# Fitting a nanobody to the strands of a DUF1659 protein

Arginine is an awkward thing to grip. Its tip is charged, its stem is greasy, and the whole side chain moves. The site considered here, on a DUF1659 domain-containing protein from Thermotogota, mixes arginines with tyrosines, glutamines and isoleucines along β-strands, so a binder has to reconcile charge, shape and backbone hydrogen bonding. All the structures and binding effects below come from computation, not experiment.

The target sequence: MGLGSTVVNLSNAKRLQIVWDTGLVQDGEPIYYRQSIPVDSSITEQEAYDAAYNLASLTTYTISEIRLISTDSLGPID

The starting nanobody: QVQLVESGGGSVQAGGSLRLSCAASGSASRIRTYGWFRQAPGKEREGVAALSVVLGTTYYADSVKGRFTVSLDNAKNTVYLQMNSLKPEDTALYYCAAVFMVLDDWENEEDYDYWGQGTQVTVSA

Backbone model:
Amino acid sequence: MGLGSTVVNLSNAKRLQIVWDTGLVQDGEPIYYRQSIPVDSSITEQEAYDAAYNLASLTTYTISEIRLISTDSLGPID
Amino acid sequence: QVQLVESGGGSVQAGGSLRLSCAASGSASRIRTYGWFRQAPGKEREGVAALSVVLGTTYYADSVKGRFTVSLDNAKNTVYLQMNSLKPEDTALYYCAAVFMVLDDWENEEDYDYWGQGTQVTVSA
């Protein structure tokens, strides 16, 4: 198929990325750790943010950045 | 800012060897993880190998274990992928990737911030 086809979202996947500040230093620079967690495609931004901070309460690492990444696969109705 | 440039690709017969290079420039001293990815025509890009600068560890996809070796030359900010015992299924465009962080999942391409243009590897039967 191609142009003129009715499109649908064939799949959606979301990942919650958290950048942790480990509190460690190497060569004068902080060591960061990026964790990537597959999450339910219906998760909201608020839910993802809260989940990250709930995880932070379980570790001495602190949050430096949170990203919610969505990947959509698109295709024709057939 | 980091720039990554791959080289060393080419054509080789099955059973042969190639060595890919990835030269990093700019803020290259900040790189903490290097990854090698590949994409065959009509397929999704997949992780091949990675090296953690912080941990000193290397990681490999099951399909390449024992055949491929990733290494780093700190003085040249250059990561290498030695590919031995090449098979036709290794035919792909090979990409170098990098990030300033330790990763929990080396295979996840979304976790890498810097990418090269790719170098083609073709393995004929």

Numbering runs sequentially along each chain, not by an antibody scheme. The nanobody initially engages through its CDR3 loop, where V102 and D104 pair backbone to backbone with the target strand carrying Y32 and R34. Each variant is built on the incumbent, the best design so far, and compared with it.

## The binder's loops along the target strand

What does D113V do to the starting design? Computed binding stays about level, and the incumbent remains. The binder's aspartate forms a salt bridge with target R34, whereas valine finds no lasting partner. Meanwhile binder R30 and R32 pick up contacts around target Q26 and E29, which may offset the loss.

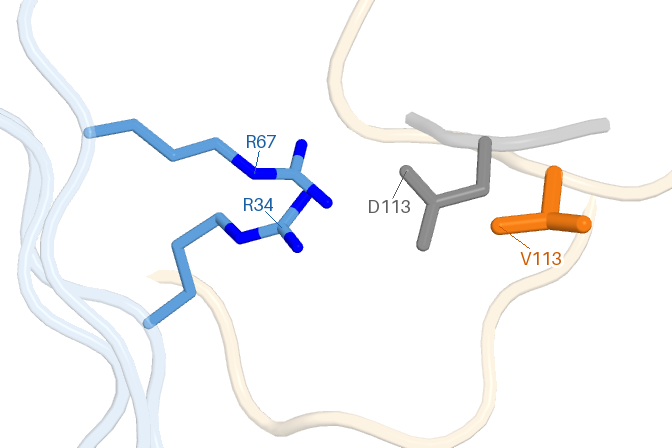
D113V near target R34 and R67, with the old side chain in gray, the new one in orange and target residues in blue. The close-ups each come from a single predicted structure, whose polar contacts are dashed; a bond that most other predictions lack is treated as absent in the text.

How do V54K, L103M and N108P fare together? The modelled interaction gets weaker. Lysine settles against target I31, which valine only grazes, and methionine keeps leucine's contact with target R34. Proline still meets target R15 but cannot make asparagine's hydrogen bond to target S36. Binder D113 also loses its salt bridge. Those losses may outweigh new salt bridges elsewhere, though no single mutation can be blamed.

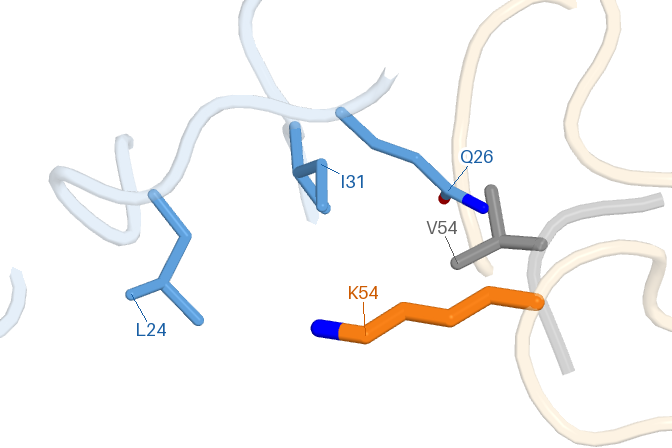
V54K beside target L24, Q26 and I31.

What about M101A with D113E? This pair comes out behind in the prediction. Methionine lies against target V19, Y32 and R34, while alanine reaches only Y32. The longer glutamate bridges to target R67 as well as R34, but binder N108 loses its hydrogen bond to target S36. An extra salt bridge evidently does not guarantee a gain.

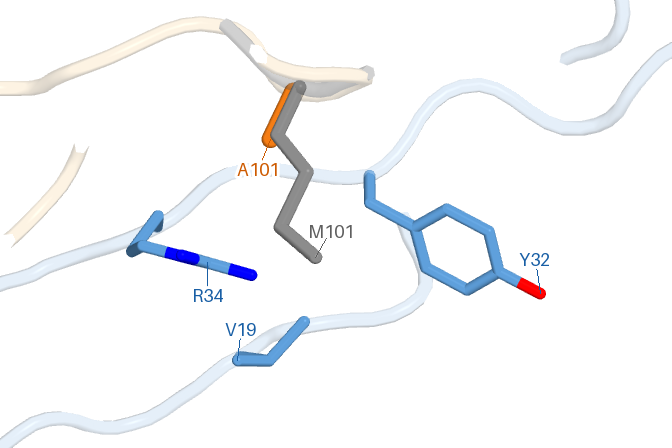
M101A with target V19, Y32 and R34.

Can the loop take L103F, D104F and D113E at once? The predicted effect is strongly negative. No reliable bound arrangement emerges, so there are no new contacts to inspect. Originally, binder L103 rests on target R34 and D104 lies against target Y33 and Q35. Two adjacent aromatic rings may be too bulky for this closely paired stretch.

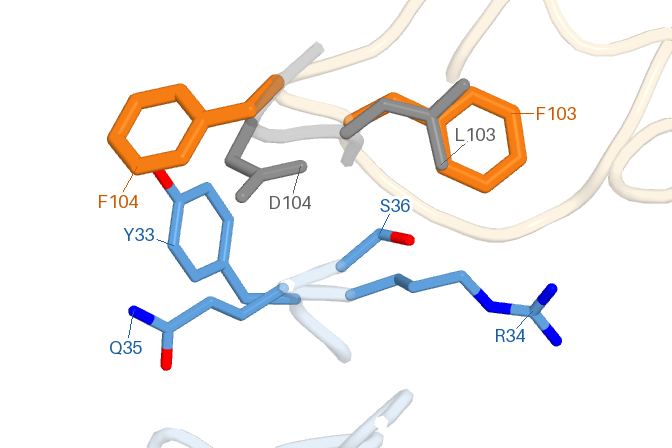
D104F and L103F alongside target Y33, R34, Q35 and S36.

## CDR3 around target R34 and R15

What happens with D111S alone? Computed binding goes up, and this variant becomes the incumbent. Serine keeps the hydrogen bond to target Q17 and the one from the binder's backbone to target R34, but no longer presses against that arginine. Next door, binder E110 gains contact with target I69. A smaller residue plausibly lets the loop sit more comfortably, even at the cost of a negative charge near an arginine.

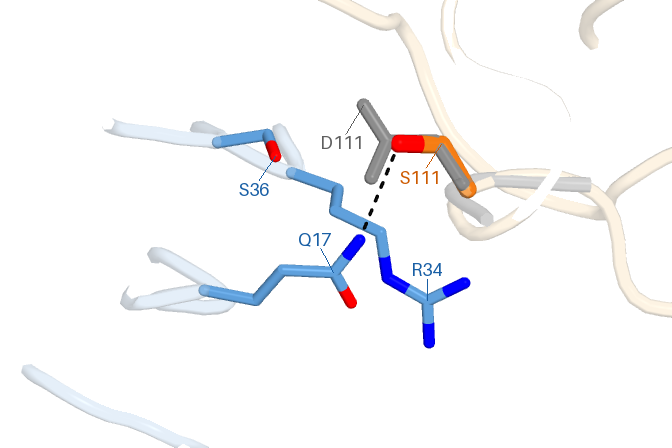
D111S among target Q17, R34 and S36.

How does L103F behave by itself? It is predicted to impair binding severely. Leucine's contact with target R34 gives way to a complex that cannot be modelled with confidence. This mutation alone is enough for a large loss, perhaps because a broad, rigid ring does not fit where the leucine does.

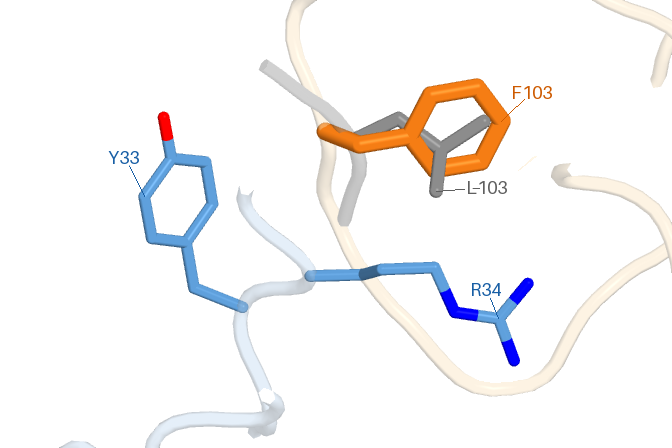
L103F next to target Y33 and R34.

Where does combining V99D and N108L lead? The variant falls behind in the prediction. Aspartate, like valine, only brushes target R34, so its charge goes without a salt bridge. Asparagine at 108 touches target R15 and hydrogen-bonds to target S36, while leucine merely skims R15. Binder E110 also slips off target I69. Neither new side chain seems to find a good partner in this setting.

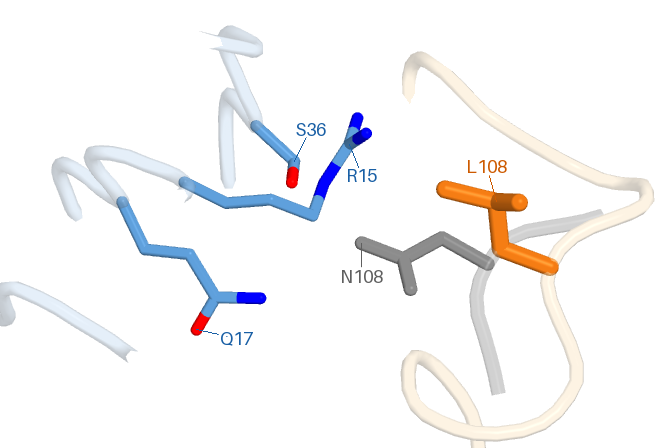
N108L near target R15, Q17 and S36.

And if N108L is paired with L103F? Computed binding drops sharply. The model offers no dependable placement, leaving the former contacts with target R15, S36 and R34 unaccounted for. Since L103F has a similar effect alone, this says little about leucine at 108.

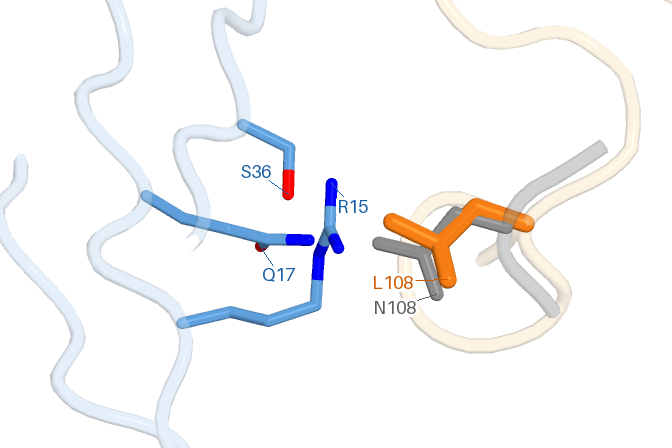
N108L shown with target R15, Q17 and S36.

What does M101A do on its own? The prediction scarcely moves, and the mutation is not kept. Alanine gives up target V19 and R34, retains Y32 and adds Y33. Binder R30 gains a salt bridge to target E29, while binder D105 and N108 let go of target R15. The methionine appears dispensable, with gains and losses roughly cancelling.

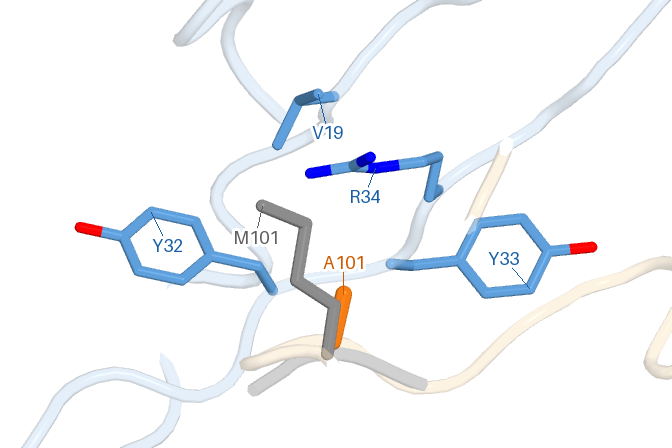
M101A among target V19, Y32, Y33 and R34.

Does D105S change anything? The modelled interaction is about as strong as before, so the incumbent stands. The aspartate's salt bridge to target R15 disappears, serine makes no consistent contact, and binder N108 also leaves R15. That ion pair may be worth little, as is common when water competes for both charges.

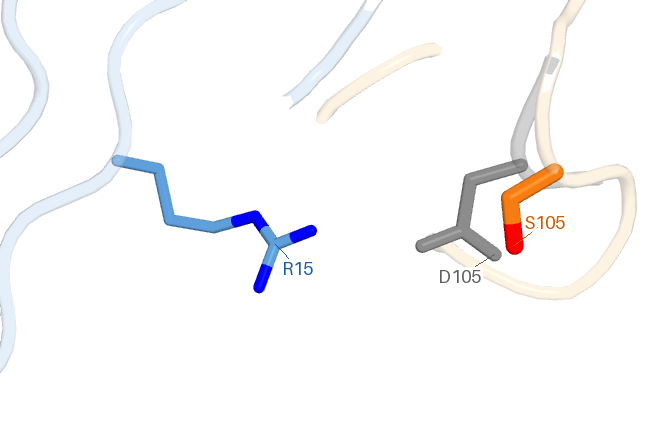
D105S opposite target R15.

## Binder positions 104 and 111

What follows from D104N plus D113S? The pair is predicted to impair binding. Asparagine reproduces the contacts of D104 along target Y33 through S36, but serine at 113 exchanges a salt bridge with target R34 for a glancing touch. Removing negative charge from an arginine-rich site could explain the result. Because D113V was tolerated earlier, the lost bridge alone is not a convincing cause.

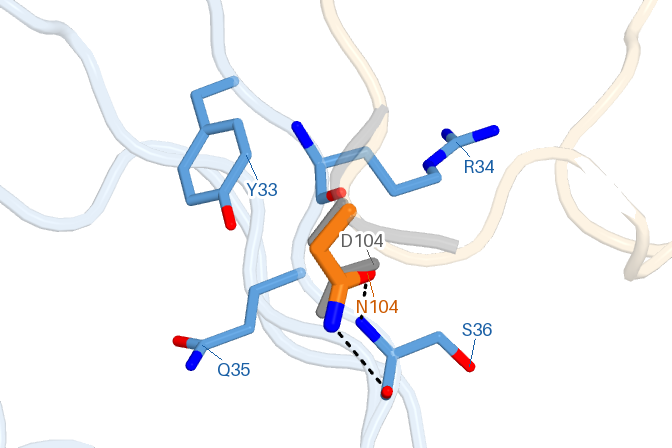
D104N against target Y33, R34, Q35 and S36.

How does V54P do alongside S111D, a return to aspartate? Computed binding goes down. Proline has only a faint contact with target Q26, much like valine. Aspartate again leans on target R34, while binder E110 loses target I69 and binder N108 loses target R15 and S36. This fits the earlier preference for serine, although the proline may contribute.

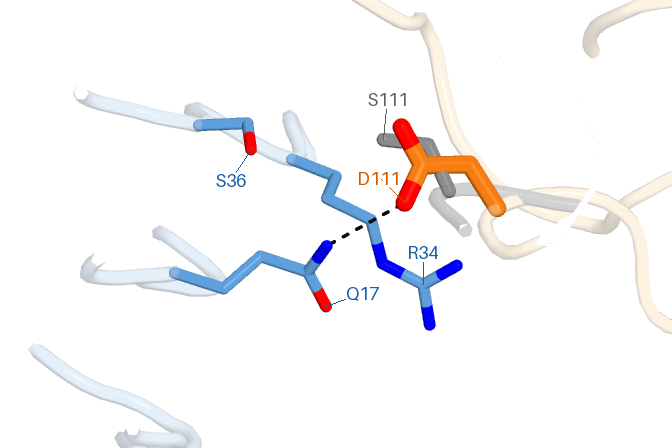
S111D with target Q17, R34 and S36.

What about the uncharged substitution S111N? The modelled interaction weakens. Asparagine preserves the hydrogen bonds to target Q17 and R34 and, like aspartate, presses against the arginine. Binder N108 again loses target R15 and S36. With similarly sized acid and amide both trailing serine, size looks more important than charge at 111.

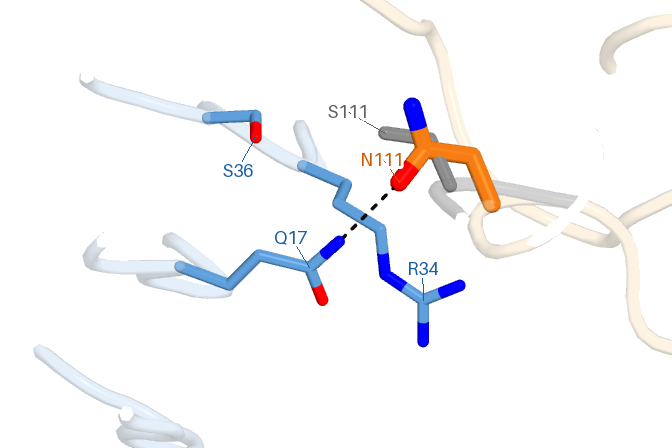
S111N beside target Q17, R34 and S36.

What is the effect of S52N with D104E? This variant comes out far behind in the prediction. Neither residue at binder position 52 engages the target consistently, and glutamate keeps the contacts of D104 with target Y33 through S36. The contacts do not explain so large a loss. Strain from the longer acid is possible, as is a disturbance within CDR2.

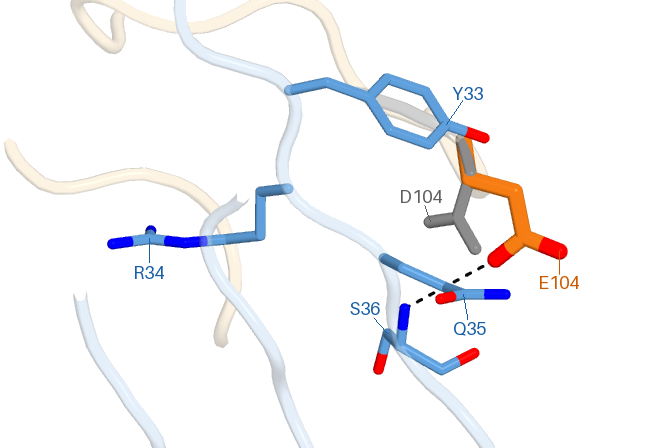
D104E along target Y33, R34, Q35 and S36.

## The flanks of the paired strand

How do F100Q and E110L perform together? The predicted effect is positive, and both mutations pass into the new incumbent. Binder position 100 has no persistent target contact before or after. Leucine at 110 keeps the backbone hydrogen bond to target Q17 and the contact with target I69, while giving up glutamate's hydrogen bond to target T71. A hydrocarbon side chain should suit isoleucine better than an acid does, but F100Q could also help by influencing the loop's shape.

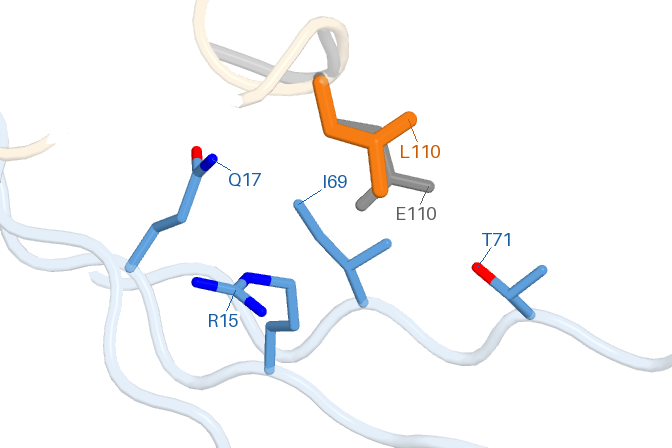
E110L near target R15, Q17, I69 and T71.

What happens when V99D, M101A and N108L are combined on this background? The modelled interaction gets stronger, and the incumbent now carries all three. Aspartate at 99 forms a salt bridge with target R34, which valine only skirts. Alanine gives up target V19 but nestles against Y32, Y33 and R34. Leucine trades the hydrogen bond to target S36 for contact with R15. Binder R32 also gains hydrogen bonds to the target backbone at E29 and P30.

Earlier, V99D with N108L lost ground in the prediction and M101A was neutral. Trimming the methionine may let the aspartate reach target R34, although F100Q and E110L are now present too and could matter.

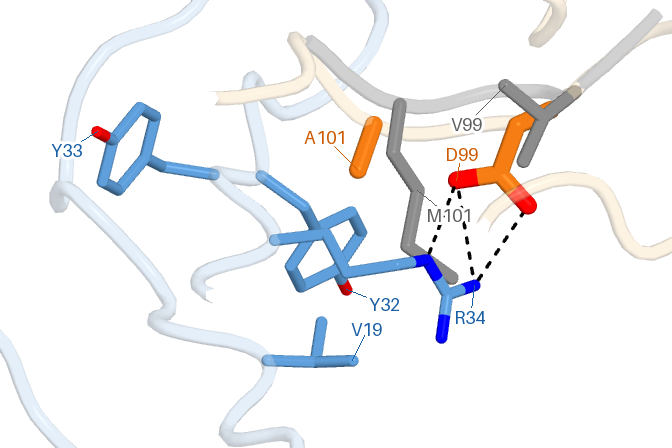
M101A and V99D with target V19, Y32, Y33 and R34.

Where do L108S, L110Q and S111N take the design? Computed binding declines. Serine at 108 loses leucine's contact with target R15, while glutamine at 110 still reaches target Q17 and I69. Asparagine at 111 adds a hydrogen bond to Q17 and once more presses on target R34. S111N was unfavorable alone, so the value of the two leucines cannot be separated out.

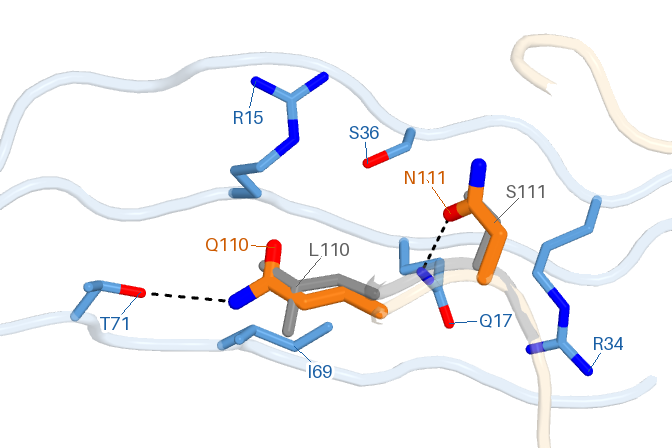
L110Q and S111N among target R15, Q17, R34, S36, I69 and T71.

What comes of the binder mutations T33D and A101D? They are predicted to impair binding greatly. Binder position 33 stays without a regular target partner. Aspartate at 101 gains a salt bridge to target R34 but loses target Y33, and binder L110 loses its backbone hydrogen bond to target Q17. A charge beside the tyrosines, near binder D99, may be costly, though T33D could equally unsettle the nanobody.

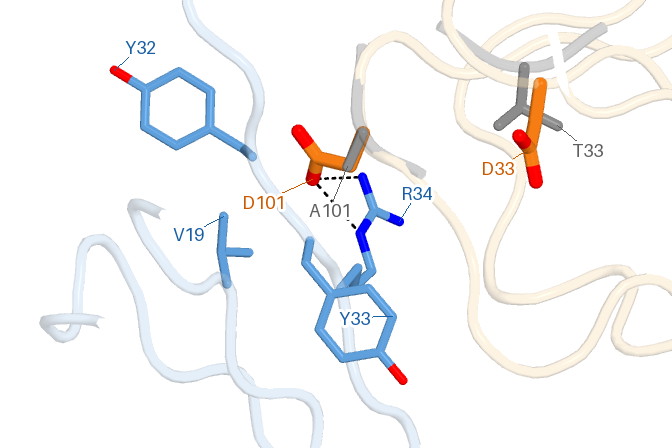
A101D and T33D, shown with target V19, Y32, Y33 and R34.

How does the design respond to D99S, V102Y and L110M? The modelled interaction becomes much weaker. Serine forfeits the salt bridge to target R34. Tyrosine keeps the backbone pairing but contacts target I31 instead of Y33, while binder V54 loses I31 and binder R32 loses its hydrogen bonds to target E29 and P30. Methionine touches target R15 and I69 but drops the backbone bond to Q17. The ring may be displacing neighboring loops, though any of these mutations could contribute.

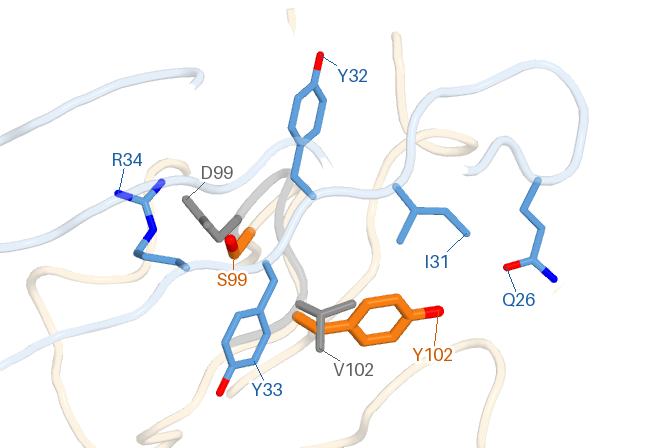
V102Y and D99S near target Q26, I31, Y32, Y33 and R34.

## The interface as a whole

The best design carries V99D, F100Q, M101A, N108L, E110L and D111S. It comes out far ahead of the starting nanobody in the prediction, with a confidently modelled interface.

Its sequence: QVQLVESGGGSVQAGGSLRLSCAASGSASRIRTYGWFRQAPGKEREGVAALSVVLGTTYYADSVKGRFTVSLDNAKNTVYLQMNSLKPEDTALYYCAADQAVLDDWELELSYDYWGQGTQVTVSA

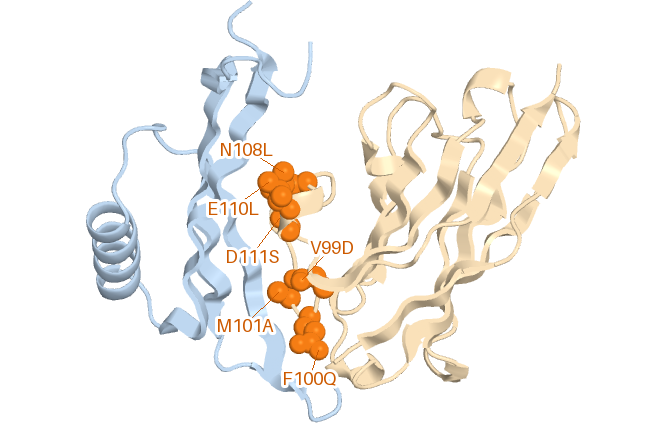
The complete final complex, with the target in pale blue, the binder in pale orange and side chains that differ from the start as orange spheres.

The predictions favor a CDR3 that pairs with the target strand from Y32 to S36, keeping valine at 102, leucine at 103 and aspartate at 104. Target R34 is the hub, met by binder A101 and L103 and by salt bridges from D99 and D113, the latter also reaching target R67. Alongside, binder S29, R30 and R32 hold the region around target E29, and binder V54 rests on target I31.

Serine at binder position 111 is the best-isolated preference. Aspartate at 99, alanine at 101 and leucines at 108 and 110, facing target R15 and I69, are supported only in combination. The predictions argue most directly against phenylalanine at 103 and aspartate or asparagine at 111. More tentatively, they discourage an aromatic at 102, an acid at 101 and any of the replacements tried at 104. Against this target, they favor side chains that fit compactly around the paired strand, with acids placed selectively near its arginines.